Recognition of a helical surface on CbpM by a nanobody

An arginine flanked by a methionine and several leucines is the most distinctive residue of this site on the putative chaperone-modulator protein CbpM from Legionella jordanis. Its side chain offers a binder both a hydrocarbon stem to lie against and a charged tip that donates hydrogen bonds.

Target sequence: MTRENKESGVLEGEDFFYLSLQQVSCSFGVSEKIIFDILDEGIVETQFNENKELQFDSEAIGRIRMVLRLHQDLGVNFPGAALALQLLQEIERLENLLSQK

Starting nanobody: EVQLQASGGGLVQAGGSLRLSCAASRSISRANFNGWYRQAPGKQRELVASILLPDLFYYPDSVKGRFAISRDNAENTVYLQMNSLKPEDTAVYYCNTIDSSGREFWGQGTQVTVSS

Numbering is sequential along each chain and follows no antibody scheme. All structures and outcomes here are inferred by computation rather than measured.

In the starting model, that arginine, target R69, is surrounded by binder F33, Y37, N96, I98 and E104. The binder's CDR2 lies against target L70, L74 and I91, and its framework meets target D73. Binder R30 in CDR1 pairs with target E95, while CDR3 reaches target R65 and E92. Each mutant is made from the incumbent, the best design so far, and compared with it.

Mutant 1. R30W with S50D is strongly disfavored by the calculation. Binder R30 forms a salt bridge with target E95, whereas tryptophan only grazes target I91 and E95. In CDR2, the new aspartate pairs with target R69 but sits near the like charge of target D73, and the nanobody adopts a different pose. Either the lost bridge or the repulsion could contribute.

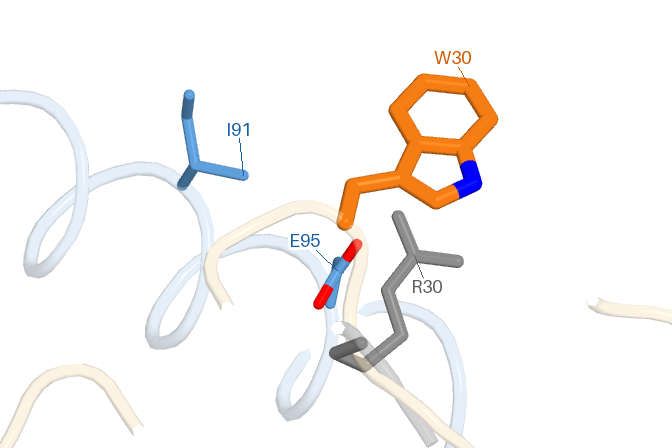
R30W beside target I91 and E95, with the old side chain in gray, the new one in orange and target residues in blue. In every panel, a dashed line is a polar contact in that particular model; the text goes by what most predictions agree on, which may be fewer bonds.

Mutant 2. Together, the CDR3 changes S100T, G102I and E104F are predicted to weaken binding greatly. In the incumbent, S100 hydrogen bonds to target E92, the G102 backbone bonds to target R65, and E104 pairs with target R65 and R69. The mutant cannot be placed reliably. Phenylalanine cannot supply the glutamate's charge, and isoleucine may restrict a backbone that glycine leaves flexible.

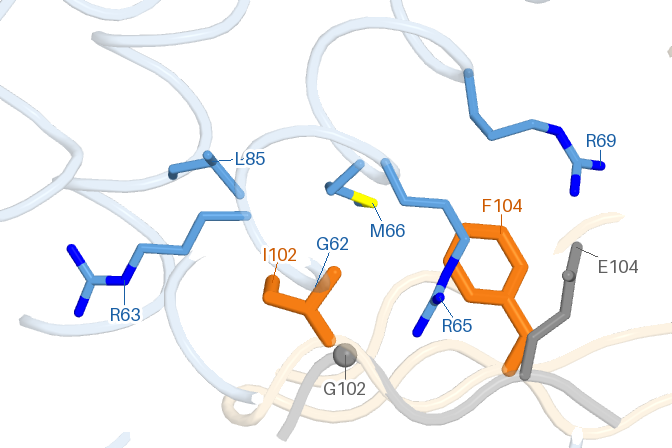
E104F and G102I near target R65, M66 and R69.

Mutant 3. R30K, S100L and E104D are predicted to impair binding severely, and no dependable complex emerges. Lysine and aspartate preserve charge but shorten the side chains that reach target E95, R65 and R69. Leucine removes the hydroxyl that bonds to target E92. Their separate effects cannot be told apart.

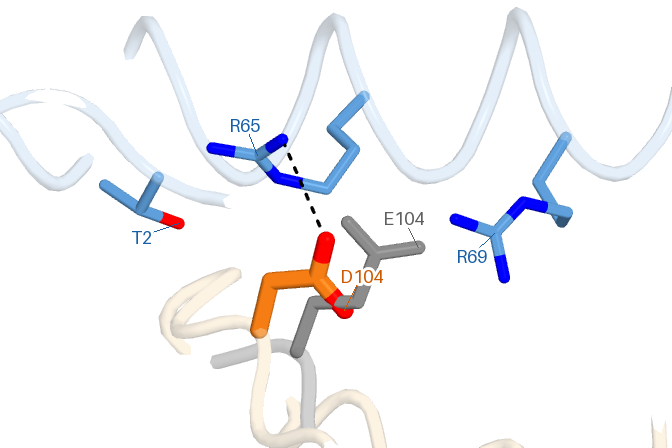
E104D with target R65 and R69.

Mutant 4. F33L, D99N and S101R are favored by the calculation, and all three are carried forward. Binder S101 has no steady partner, but arginine there forms a salt bridge with target E92. L33 keeps the phenylalanine's contact with target R69, and N99 just brushes target M66. As the pose shifts, binder S29 and the R30 backbone bond to target E95, A31 replaces N32 against target L88, and L52 leaves target L70. The new charge pair is a plausible cause of the gain, though it is not isolated.

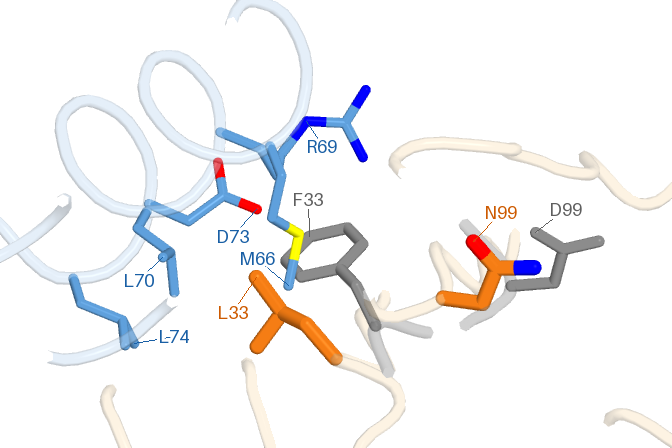
F33L and D99N among target M66, R69, L70 and L74.

Mutant 5. S50R with N96D is predicted to weaken binding. Binder D96 turns a hydrogen bond to target R69 into a salt bridge, and R50 pairs with target D73, which serine hardly reaches. However, R50 also brings positive charge close to target R69, and the binder's packing rearranges, with L33 leaving that arginine. Repulsion and disturbed packing may outweigh the new attractions.

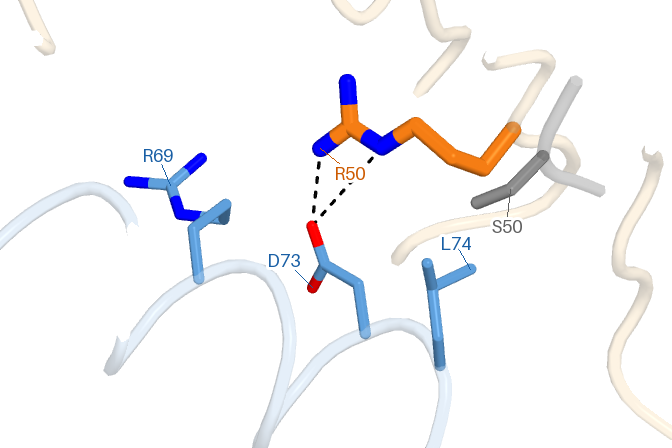
S50R beside target R69, D73 and L74.

Mutant 6. The combination of N96P, I98A and E104Y is heavily disfavored by the calculation and yields no trustworthy pose. All three original residues engage target R69, through a hydrogen bond, nonpolar packing and a salt bridge respectively. Losing the amide, most of the hydrocarbon and the charge at once probably dismantles the pocket around it.

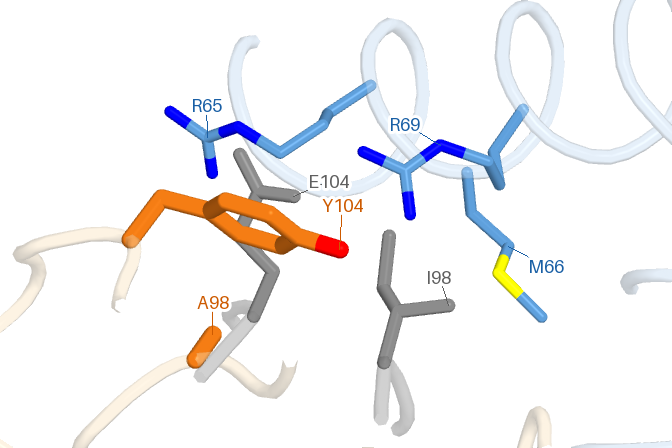
E104Y and I98A, laid onto the incumbent's pose, with target R65, M66 and R69.

Mutant 7. With S29N, N99W and S100G, binding is predicted to weaken sharply. In the incumbent, S29 bonds to target E95, N99 skims target M66, and S100 contacts target L88, Q89 and E92. The mutant's placement is uncertain, but a bulky tryptophan beside a flexible glycine could reshape CDR3.

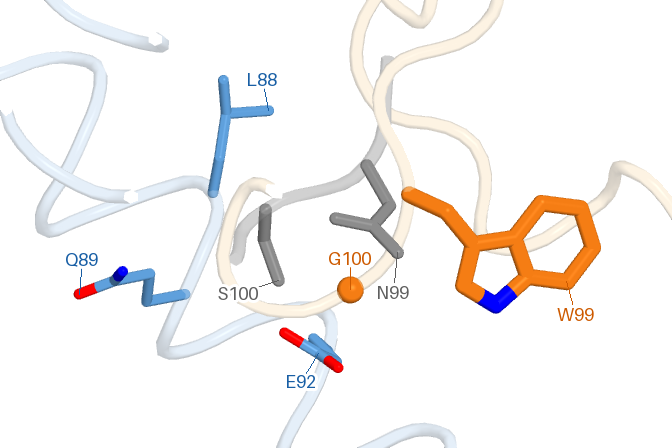
S100G and N99W near target L88, Q89 and E92.

Mutant 8. A31I with E104K is predicted to impair binding greatly, leaving no credible pose. Lysine puts a positive charge where glutamate pairs with target R65 and R69, so repulsion is a likely factor. Isoleucine may also be too large for the spot where binder A31 meets target L88.

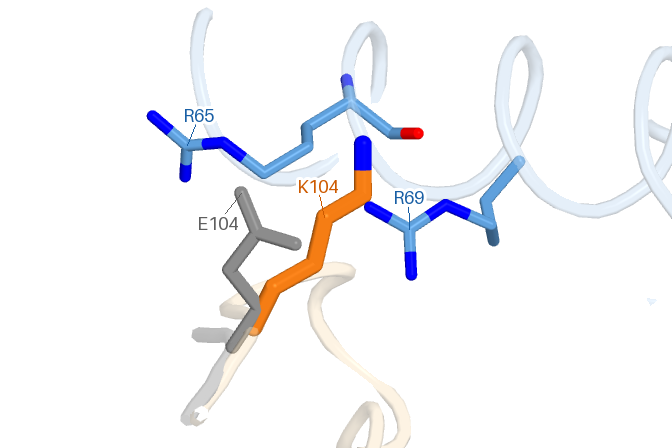
E104K, laid onto the incumbent's pose, with target R65 and R69.

Mutant 9. A31G, Y58R and S100T leave predicted binding about the same, and the incumbent stays. Threonine preserves the serine's contacts with target L88, Q89 and E92, which suggests room for a branched side chain. Glycine loosens the contact with target L88, and arginine lies against target L74 without the tyrosine's packing on target D73. Gains elsewhere, including binder L33 against target L70, may offset these losses.

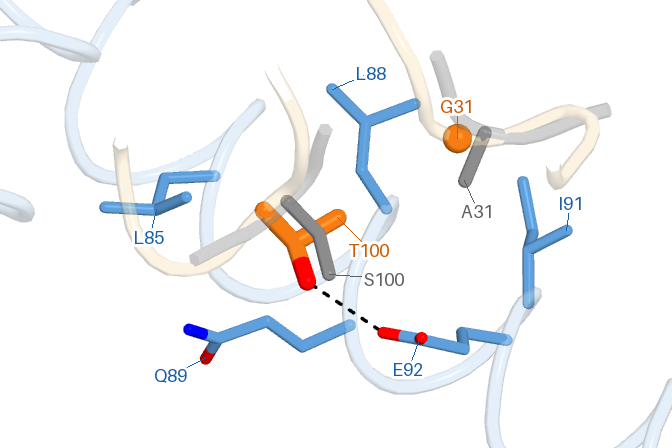
S100T and A31G with target L88, Q89 and E92.

Mutant 10. The CDR1 pair S29W and L33D is strongly disfavored by the calculation, and its pose is unresolved. Tryptophan replaces a small hydrogen-bond partner of target E95. Aspartate might seem suited to target R69, but binder L33 makes a nonpolar contact there, and burying a charge in its place may be costly.

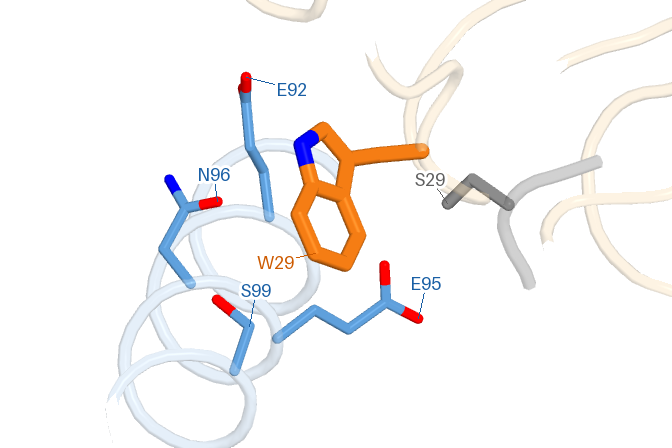
S29W near target E92, E95, N96 and S99.

Mutant 11. S29R, Y58K and I98Y are predicted to weaken binding drastically. They replace a serine bonded to target E95, a ring resting on target D73 and L74, and an isoleucine fitted against target R65, M66 and R69. Tyrosine could crowd that last site, but without a reliable model of the complex this remains conjecture.

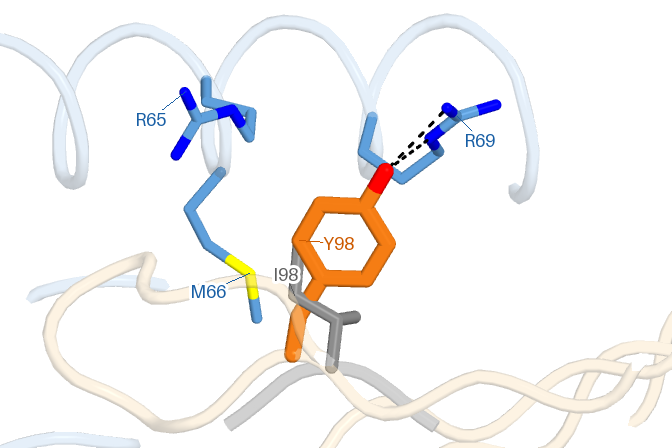
I98Y with target R65, M66 and R69.

Mutant 12. For S50D, L53I and I98L, predicted binding is essentially unchanged, and none is kept. Binder L98 retains the packing on target R65, M66 and R69, while I53 loses the leucine's contact with target I91. D50 again pairs with target R69 close to the negative target D73, which loses its contacts with binder Y37 and L47. S50D therefore appears tolerable in this setting, although it accompanies a large loss in mutant 1.

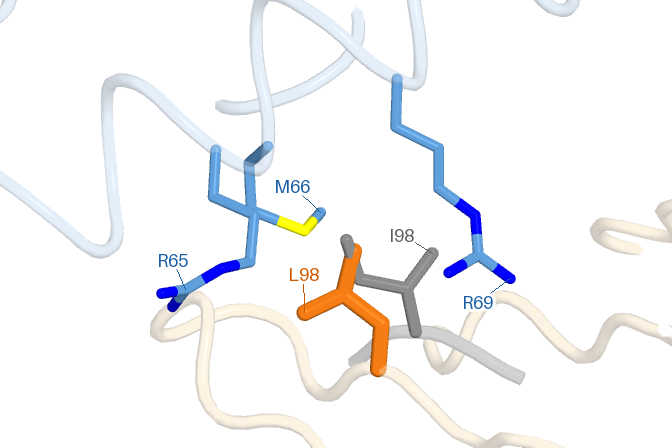
I98L against target R65, M66 and R69.

Mutant 13. L56I alone makes no appreciable difference to predicted binding and is not adopted. The CDR2 leucine has no steady target contact, whereas isoleucine reaches target L74. Binder L52 joins it there, but Y58 slips away, so the change seems to trade one contact for others of similar total value.

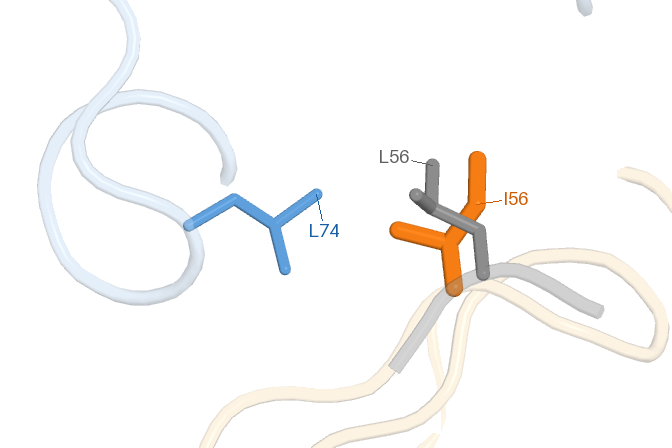
L56I beside target L74.

Mutant 14. Y58L with E104W is predicted to impair binding severely, and no convincing pose is found. Leucine removes the ring that covers target D73 and L74, and tryptophan removes the charge facing target R65 and R69. As in mutants 2 and 6, an aromatic residue at binder position 104 accompanies a large loss.

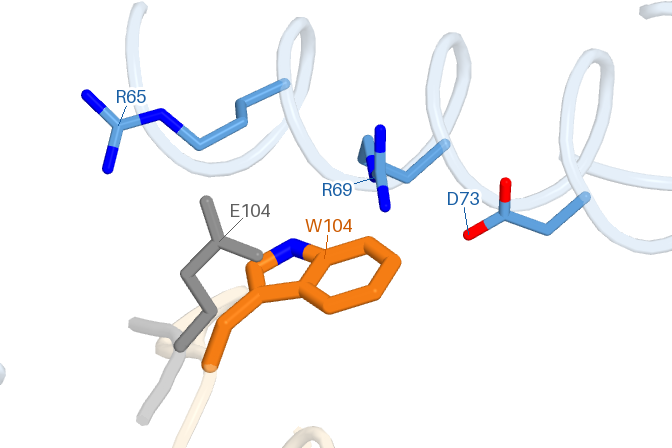
E104W near target R65, R69 and D73.

Mutant 15. S29Y, G102N and E104D are disfavored by the calculation. Binder D104 keeps the salt bridge to target R69 but loses the one to target R65, consistent with its shorter reach. N102 retains the backbone bond to target R65 and adds contact with target G62. Y29 gives up the hydrogen bond to target E95, and in the shifted pose so does the R30 backbone. The cost could arise in either loop.

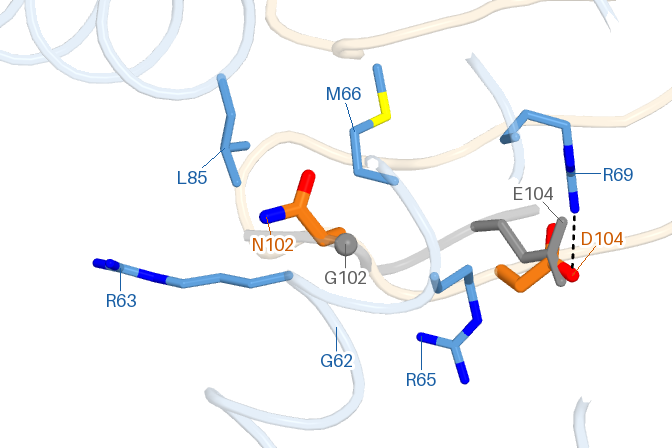
G102N and E104D with target G62, R65 and R69.

Mutant 16. S100G by itself is predicted to weaken binding. Glycine keeps the backbone bond to target Q89 but loses the serine's hydrogen bond to target E92 and its packing on target L88 and Q89. Binder L53 also parts from target I91. A side chain seems useful here, whether for its hydroxyl, its bulk or its restraint of the loop.

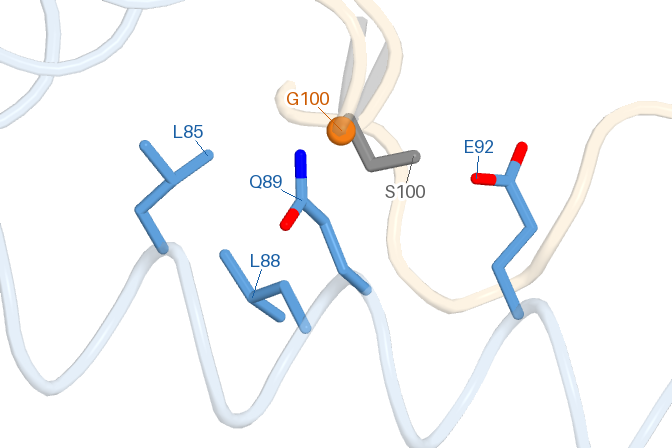
S100G beside target L88, Q89 and E92.

Mutant 17. S100V by itself is predicted to strengthen binding and enters the incumbent. Valine rests against target L88 and Q89 without the serine's hydrogen bonds to target Q89 and E92. Taken with the glycine result, this suggests that filling the space beside the target leucine matters more than polar bonding. The tolerance of threonine in mutant 9 fits that reading, while the leucine of mutant 3 is confounded by other changes.

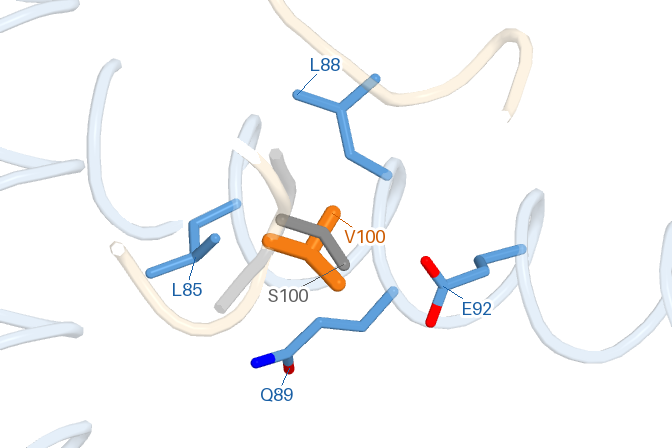
S100V beside target L88, Q89 and E92.

Mutant 18. L56I with Y58N is predicted to improve binding, and both changes are kept. By this stage binder Y58 only grazes target L74. The smaller asparagine fits against target D73 and L74 and hydrogen bonds to the D73 backbone, as binder S50 now does too. I56 and L52 close on target L74, and L33 gains target L70. Since L56I alone is neutral in an earlier background, the gain probably depends on N58, alone or in concert with I56.

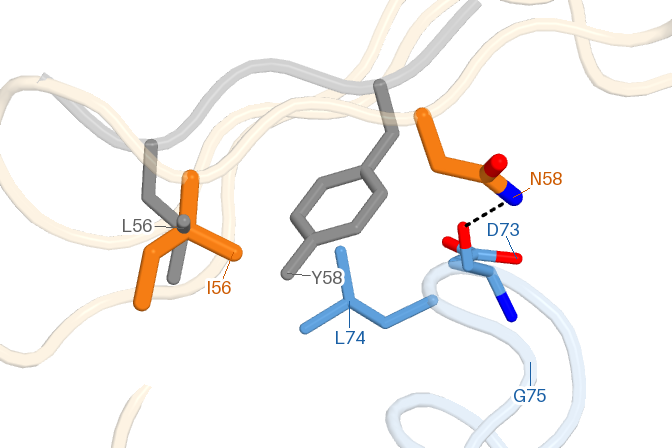
Y58N and L56I with target D73, L74 and G75.

Mutant 19. I98E is strongly disfavored by the calculation. Glutamate still lies against target R65, M66 and R69 and even adds a salt bridge to R69, so the contacts alone do not explain the loss. One possibility is the cost of stripping water from a carboxylate beside the target methionine, when binder E104 already supplies a countercharge nearby.

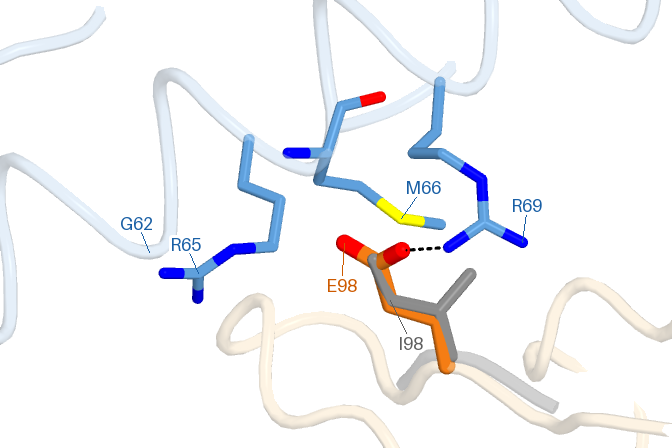
I98E among target G62, R65, M66 and R69.

The best design overall is mutant 18, which carries F33L, L56I, Y58N, D99N, S100V and S101R. The calculation favors it far above the starting nanobody and models its interface with confidence.

Final sequence: EVQLQASGGGLVQAGGSLRLSCAASRSISRANLNGWYRQAPGKQRELVASILLPDIFNYPDSVKGRFAISRDNAENTVYLQMNSLKPEDTAVYYCNTINVRGREFWGQGTQVTVSS

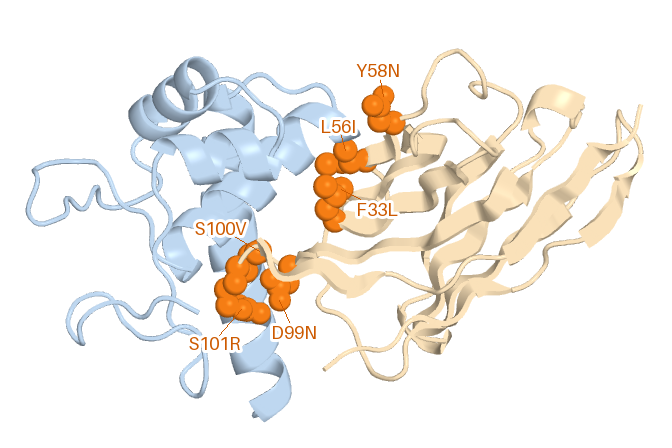
The final complex, with the target in pale blue, the binder in pale orange and side chains that differ from the start as orange spheres.

The predictions favor a binder that satisfies both sides of target R69's chemistry: hydrogen bonds from Y37 and N96, a negative charge from E104, and aliphatic packing from positions 33 and 98. Every mutant that alters binder E104 is disfavored, even with aspartate, although none changes it alone. At position 98, isoleucine serves and leucine appears tolerated, but glutamate is best avoided.

Around this center, the favored design covers target L70, L74, L88 and I91 with the nonpolar binder residues A31, L33, L52, L53, I56 and V100. The evidence is clearest at position 100, where valine is preferred to serine and serine to glycine. Small polar side chains at binder positions 50 and 58 bond to the backbone of target D73, while binder S29 and R30 meet target E95 and binder R101 meets target E92.

The predictions give no support to a charge at binder position 50, where either sign finds a like charge on the target, or to bulky replacements at positions 29 and 104, though all of these are tested alongside other changes. On this surface, an added salt bridge is not sufficient to improve predicted binding.